Mutating a helical minibinder against a Pseudomonas PilZ domain protein

The target, a PilZ domain-containing protein from Pseudomonas: MFASTQPLVVDELFMSLSERRFQRYHLTPGAFSRQRIRGTGLLAGIKGWKDCRVKDMSVAGALILAKQEHQLGSKIEVELETTDGTRMVFLGEVVNLGKDHNSNEHKIGMKIQAPKGGSAEAEFLDSLESRFKASA

The starting binder, 88 residues long: SKAKELFFRMYEELKDALFDFGFKEAVRKFKKPILIVIKEFEKEADLLSEEEKEILRKIAELFKKDEQTDEEALEIAKLLQKLNNLLQ

In silico complex, binder last:
């Protein structure tokens, strides 16, 4: 009857608070002819676009592998070009950083700024399930 | 350690919330779990480095206000990430 209840209460609280609101989909490697990332700070135009790979994506976020470091809280852009030639640029903020042990690349968690309604970016996000459900 | 295991479980869930809600709202939702984990670390203080203790103190200080600003929430997230790296 005693202090032993706290760990179980914490576990239940974590599960309740962290319930994911949006399904994430693995992006197939061959779906894109180009995947690139850049910062949006003072030197972004000088540093330019760098190759990356978006591992998974939801309507609200993306997990990105890249060789360059990025910082928590920084604004970034991610360019995706589909094989049929549609170019999209997603704006967002770095909310998580890690390391991918298999590739030794940086893992970058991006919160996506909602694109303008009717844009190619918005339509792509709305189509994630139909494009990637089978590759999940 | 028990505190370390609870921290890793909490931190994994916080990362998902950061995707869904951003810094300010995710930190607000996780304030209570974070403070509980800090109290568990206090019970195991002998197992912590001075740097780890200082990180925990800074997080607790930032949480003294009822609400955190965007900058304060970002700082809390940075401190938690640093703690996560140190505890590996």

The site has a helical side and a strand side. On the target, a helix presents the hydrophobic Leu13, Phe14 and Leu17, flanked by Asp11 and Ser18, and leads into a basic loop containing Arg20, Arg21 and Arg24. Nearby strands supply Val95, Asn96 and Gly109, with Leu72 on an adjoining loop. The binder's first and second helices reach both sides, while its fourth lies against target Leu72.

All structures and binding effects here come from computation, and none has been measured. Each design is made from, and compared with, the best one so far, which I call the parent sequence.

1. Leu18→Ala is predicted to diminish binding. In the parent sequence, this leucine on the binder's first helix rests against target Val95. The mutant cannot be placed reliably on the target, so there are no new contacts to inspect. A methyl group is probably too short to cover the valine as leucine does.

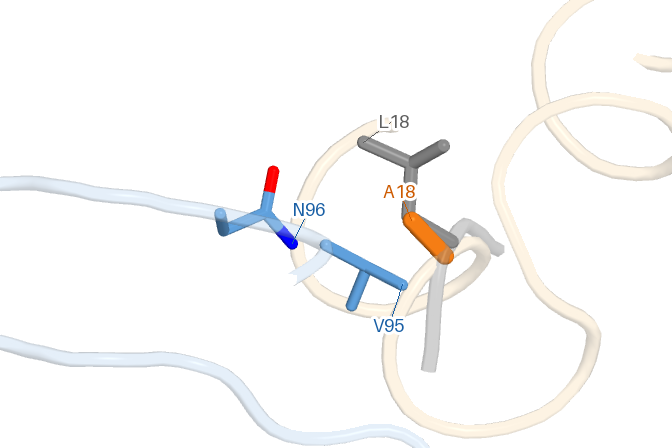
Leu18→Ala beside target Val95 and Asn96, with the old side chain in gray, the new one in orange and target residues in blue. The close-ups each come from a single predicted structure, whose polar contacts are dashed; the text goes by what most predictions agree on, which may be fewer bonds.

2. With Arg9→Ile + Met10→Arg + Asp16→Gly + Lys78→Ala, computed binding goes down. Binder Arg9 and Asp16 form salt bridges to target Asp11 and Arg24, respectively, while binder Met10 lies on target Phe14 and binder Lys78 on target Leu72. The mutations remove the bridging charges, put a charge beside an aromatic ring and shorten a contacting side chain. No dependable complex emerges, and any of the four could be responsible.

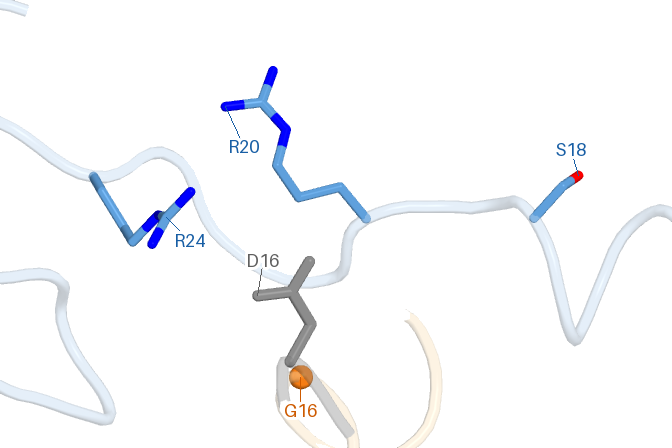
Asp16→Gly, shown with target Ser18, Arg20 and Arg24.

3. Leu6→Phe + Ala77→Val leaves computed binding about the same. On the binder's first helix, Leu6 only grazes target Val10 and Phe14, and the phenylalanine settles more firmly on Val10. On the fourth helix, the new valine brushes target Val95 as well as Leu72, but binder Phe23 loses its contact with Leu72. Extra bulk at these margins seems to be tolerated without much return, and neither mutation is kept.

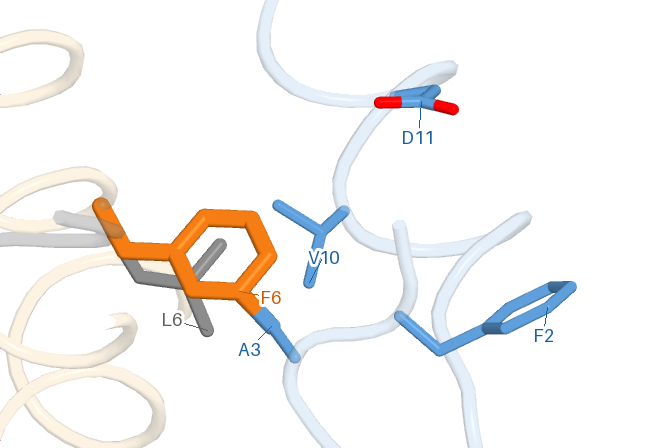
Leu6→Phe among target Phe2, Ala3, Val10 and Asp11.

4. Computed binding goes down for Glu13→Ala + Asp20→Asn. Both acids belong to the binder's first helix, with Glu13 against target Ser18 and Asp20 against target Arg21. The mutant's position on the target is uncertain. Removing negative charge beside an arginine-rich loop is a plausible cost, although the two mutations cannot be separated here.

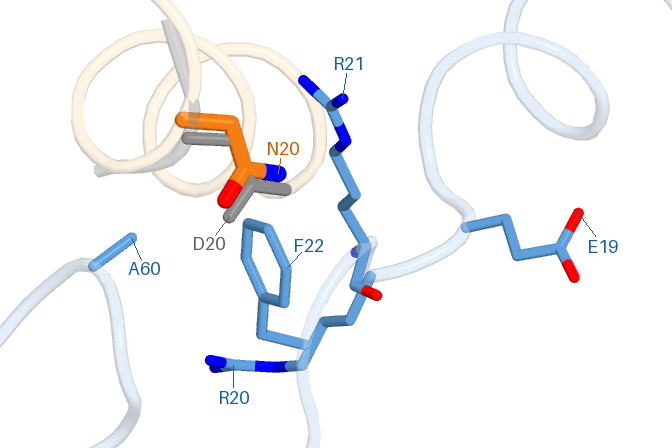
Asp20→Asn with target Glu19, Arg20, Arg21, Phe22 and Ala60.

5. Leu18→Ile is predicted to diminish binding, and the model offers no trustworthy arrangement of the complex. Isoleucine matches leucine in size and hydrophobicity, but it branches closer to the backbone and suits a helix less well. Together with the alanine result, this suggests that the binder's contact with target Val95 depends on leucine's particular shape and reach.

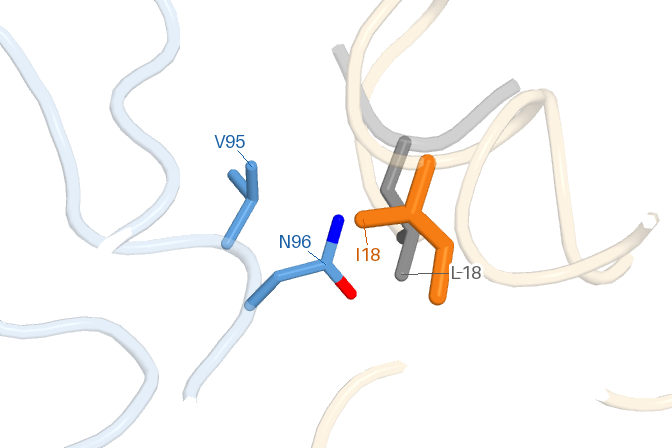
Leu18→Ile next to target Val95 and Asn96.

6. Glu13→Asp + Gly22→Ala sends computed binding down. The first mutation keeps the charge but shortens the binder side chain that meets target Ser18. The second adds a methyl group in the loop between the binder's first two helices, where Gly22 just reaches target Lys111. With no reliable complex to examine, lost reach and a strained turn are both possible explanations.

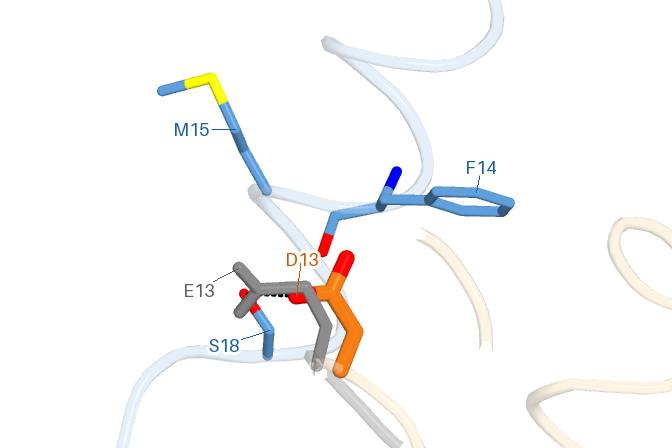
Glu13→Asp near target Phe14, Met15 and Ser18.

7. For Asp16→Leu + Phe19→Leu + Gly22→Asp + Phe30→Gln, computed binding goes down. In the parent sequence, binder Phe19 sits among target Arg24, Val95, Gly109 and Met110, and binder Phe30, on the second helix, covers target Leu17. This design gives up both rings, the acid that pairs with target Arg24 and the binder's loop glycine. It fails to settle convincingly on the target, and the loss cannot be assigned to any one mutation.

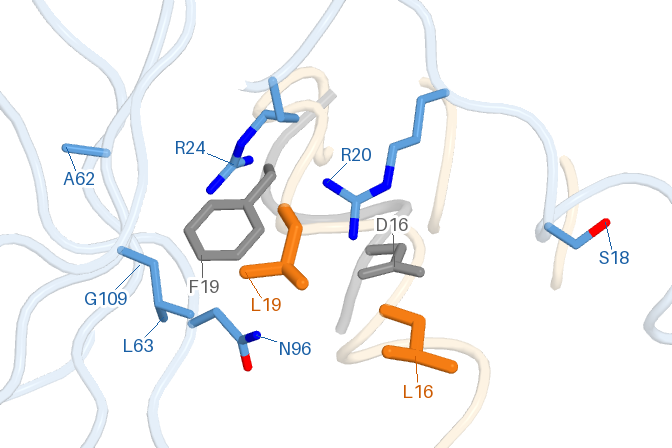
Phe19→Leu and Asp16→Leu with target Ser18, Arg20, Arg24, Ala62, Leu63, Asn96 and Gly109.

8. On its own, Gly22→Tyr is predicted to diminish binding. The binder's glycine makes only a glancing contact with target Lys111, yet replacing it leaves the binding mode unresolved. Glycine can adopt backbone angles that other residues resist, and it takes up very little room. Either property could matter in this loop, which would also fit the designs carrying alanine or aspartate here.

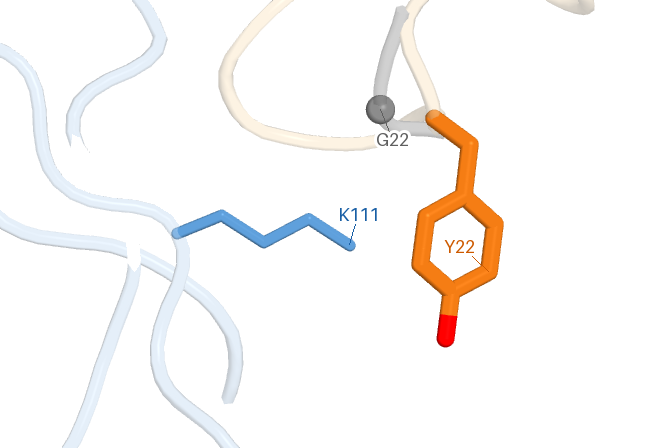
Gly22→Tyr beside target Lys111.

9. Gln81→His is predicted to boost binding greatly. The glutamine, on the binder's fourth helix, touches target Leu72; histidine keeps that contact and also reaches target Leu97. Its flat ring probably gives the leucines a better surface than a flexible amide does, while remaining polar enough for an interface edge. Elsewhere, binder Glu40 gains a contact with target Gln6, and binder Phe23 leaves target Leu72. This design becomes the parent sequence.

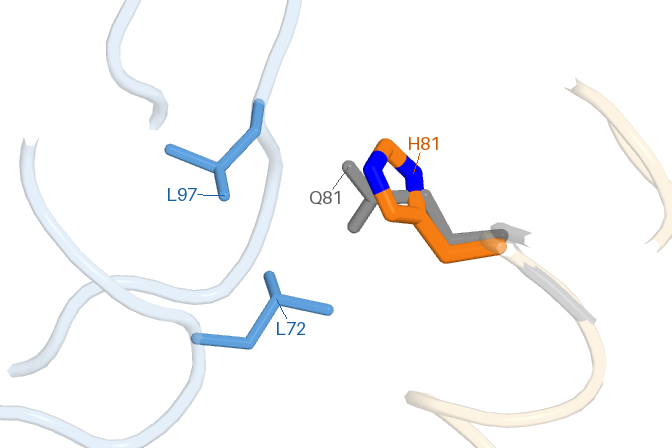
Gln81→His with target Leu72 and Leu97.

10. Adding Lys2→Arg + Leu74→Ala makes computed binding go down. Near the binder's N-terminus, the arginine lies against target Pro7, where lysine only skimmed target Gln6. On the fourth helix, however, Leu74 covered target Leu72 and Gly73, and alanine holds no lasting contact. Binder Phe19 also trades target Met110 for Leu63. The lost leucine is the likelier cause, though it is not tested alone.

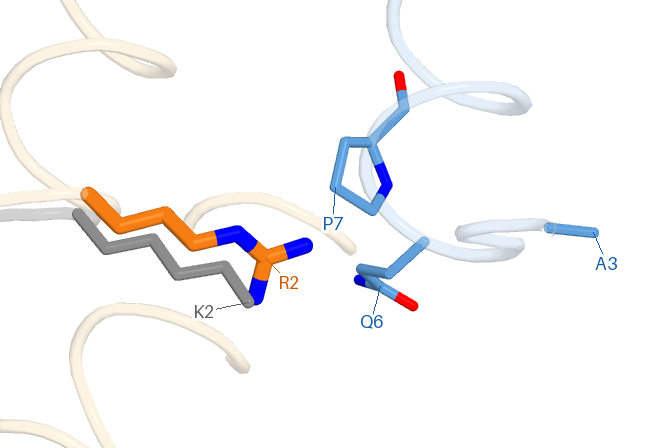
Lys2→Arg near target Ala3, Gln6 and Pro7.

11. Computed binding goes down sharply with Leu6→Val + Lys15→Glu + Glu40→Ser + Leu74→Val. In the current parent sequence, binder Leu6 touches target Val10 and binder Leu74 covers target Leu72 and Gly73. Binder Lys15 lies along target Asn96, with a backbone hydrogen bond between them, and binder Glu40 hydrogen-bonds to target Gln6. Shortening three side chains and reversing a charge leaves no credible complex, so the individual costs are unknown.

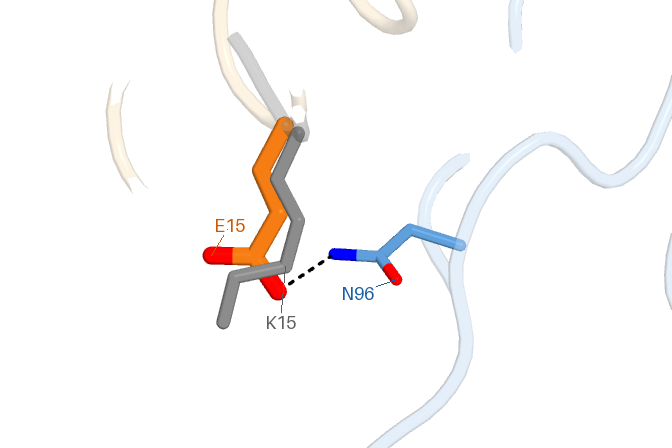
Lys15→Glu beside target Asn96.

12. Asp16→Gly + Lys29→Val is predicted to diminish binding. Binder Asp16 forms salt bridges with target Arg21 and Arg24 in the parent sequence, whereas glycine retains only a faint contact with Arg21. At position 29, on the binder's second helix, lysine and valine both meet target Leu17. I would therefore suspect the lost charge pairing, perhaps compounded by glycine loosening the first helix.

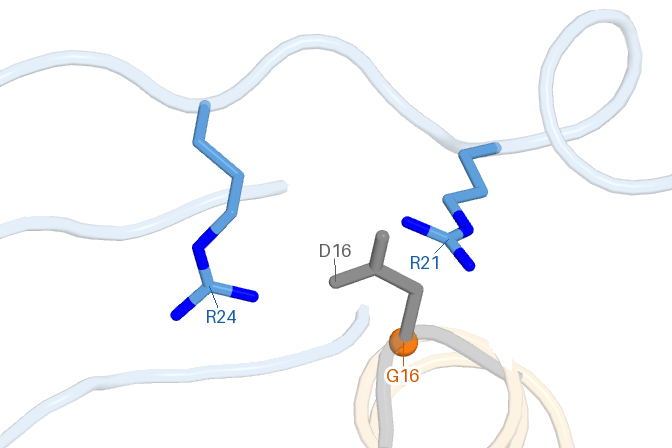
Asp16→Gly with target Arg21 and Arg24.

13. With Phe19→Met + Lys39→Glu, computed binding goes up by a large margin. Binder Phe19 contacts target Arg24, Ala62, Gly109 and Met110, and methionine keeps Arg24 and Gly109. Position 39, on the binder's second helix, stays clear of the target with either side chain. Binder Glu13 also loses target Phe14 and its salt bridge to Arg21, and binder Glu40 leaves target Gln6, so the contacts do not explain the gain. A flexible methionine may fit the recess more comfortably than a rigid ring, but a charge effect cannot be excluded. Both mutations enter the parent sequence.

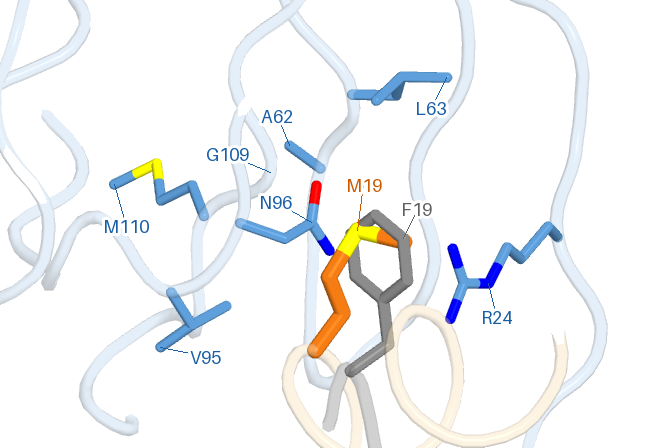
Phe19→Met among target Arg24, Ala62, Leu63, Val95, Asn96, Gly109 and Met110.

14. Glu13→Pro + Phe21→Tyr + Lys32→Pro + Glu39→Lys is predicted to boost binding. Binder Pro13 keeps the glutamate's contact with target Ser18 and adds Leu17, while binder Tyr21 lies against target Arg21 as phenylalanine did. Binder positions 32 and 39 make no persistent contact before or after. On the second helix, Ile36 and Val37 now meet target Phe14. Prolines tend to bend helices, so these may reshape the binder around the target's hydrophobic helix, though no single mutation can be credited. This is the new parent sequence, with position 39 back to lysine.

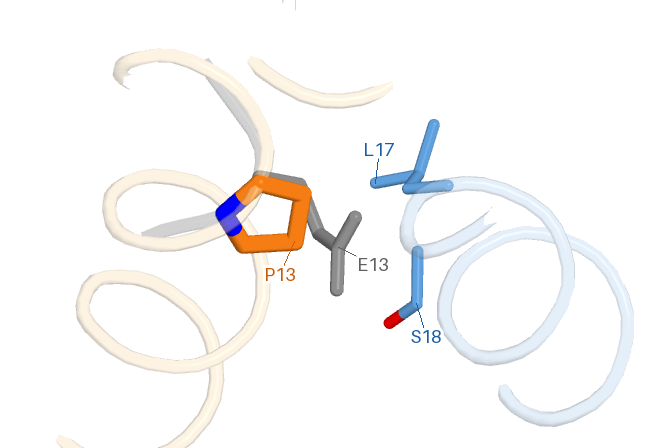
Glu13→Pro against target Leu17 and Ser18.

15. Pro33→Ala leaves computed binding essentially unchanged. This proline on the binder's second helix touches target Leu13, Phe14 and Leu17, and alanine retains only Phe14. Binder Pro13 also loses target Leu17, while binder Ile36 and Val37 lose target Phe14. The contacts do not explain why so much can go at so little predicted cost. The parent sequence keeps its proline.

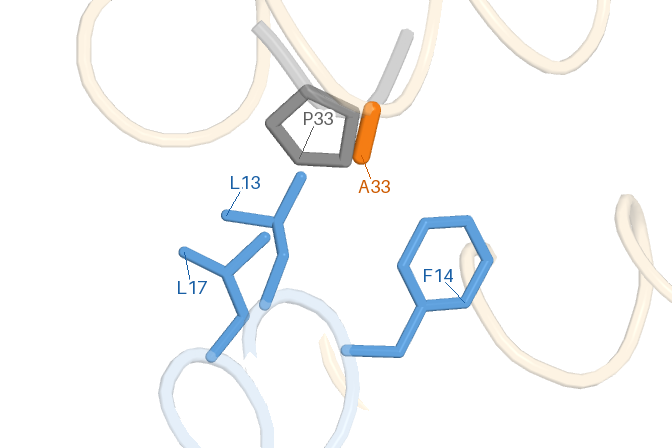
Pro33→Ala facing target Leu13, Phe14 and Leu17.

16. Computed binding goes down with Arg9→Asn + Leu18→Asn + Met19→Leu + Ala77→Ile. Binder Asn9 stays on target Phe14 but loses the salt bridge to Asp11. Binder Asn18 still touches target Val95 and adds hydrogen bonds to its backbone and to Asn96. Binder Leu19 exchanges target Ala62 and Leu63 for Val95 and Met110, and binder Ile77 only brushes target Leu72 and Val95. Binder Pro13 also slips off target Leu17, and binder Ile36 moves from target Phe14 to Val10. The new hydrogen bonds apparently do not make up for the other changes, perhaps partly because burying an amide means stripping away its water.

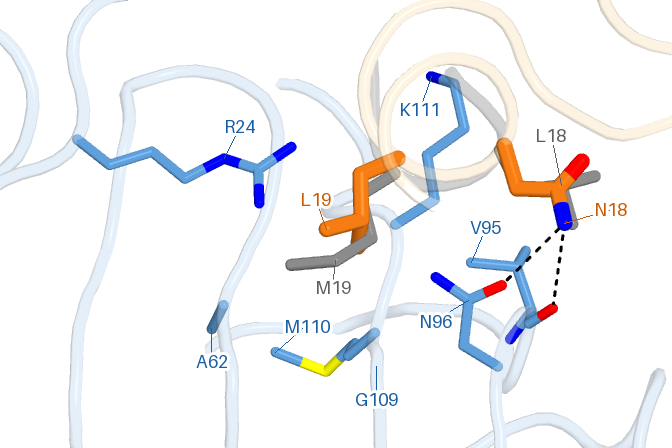
Met19→Leu and Leu18→Asn with target Arg24, Ala62, Val95, Asn96, Gly109, Met110 and Lys111.

17. Arg9→Asn + Asp20→Thr is predicted to diminish binding. Binder Asn9 again keeps target Phe14 but cannot form the salt bridge to Asp11. Binder Asp20 touches target Arg21 and Phe22 and hydrogen-bonds to the Arg21 backbone, whereas threonine keeps only Phe22. Binder Asp16 also loses a backbone hydrogen bond with target Arg24, while binder Ile36 gains target Val10. Both mutations remove polar anchors, so either or both may account for the decline.

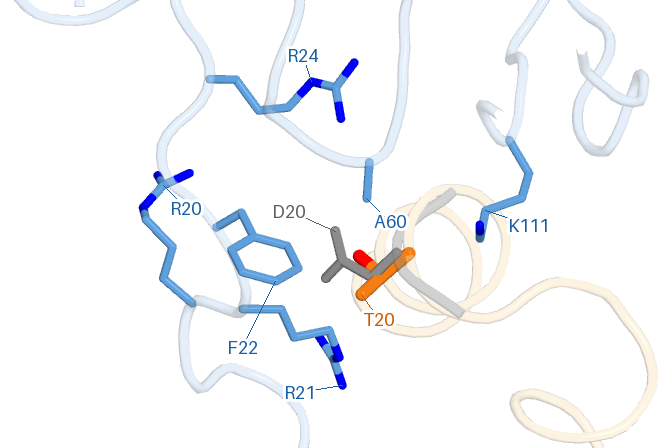
Asp20→Thr with target Arg20, Arg21, Phe22, Arg24, Ala60 and Lys111.

The best design overall is design 14. It carries Glu13→Pro + Phe19→Met + Phe21→Tyr + Lys32→Pro + Gln81→His, and it is predicted to bind far better than the starting binder, with a confidently modelled interface.

Its sequence: SKAKELFFRMYEPLKDALMDYGFKEAVRKFKPPILIVIKEFEKEADLLSEEEKEILRKIAELFKKDEQTDEEALEIAKLLHKLNNLLQ

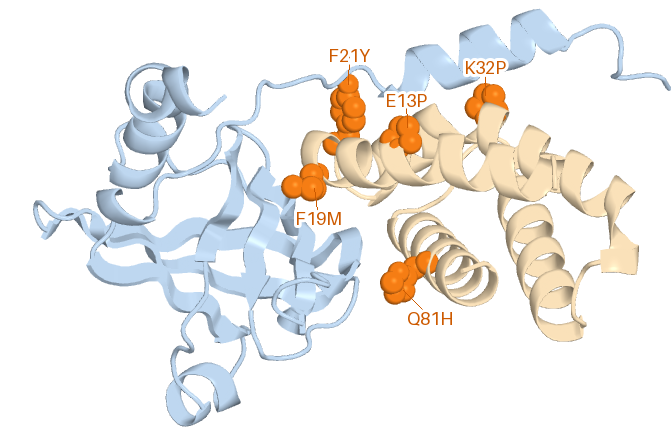
The whole final complex, with the target in pale blue, the binder in pale orange and the side chains that differ from the start as orange spheres.

On the strand side of this target, the predictions favor closely fitted, mostly nonpolar side chains. The clearest single-mutation evidence supports binder His81 against target Leu72 and Leu97, Leu18 against target Val95, and Gly22 in the adjacent binder loop. Designs with several mutations also point to Met19 in the recess by target Arg24 and Gly109, and to a full-length Leu74 over target Leu72 and Gly73.

Toward the target's helix and basic loop, the predictions favor complementary charges around a hydrophobic patch, though here the evidence is mostly from combined mutations. Binder Asp16 and Asp20 face the arginine-rich loop, and binder Arg9 pairs with target Asp11. Binder Met10, Pro13, Phe30, Ile36 and Val37 cover target Phe14 and Leu17, and position 33 accepts either proline or alanine.

The predictions argue against shortening or reshaping binder Leu18, replacing Gly22, trimming Leu74 or removing those charged anchors. Extra bulk at binder positions 6 and 77 brings no evident benefit, and added contacts alone are a poor guide to computed binding at this site.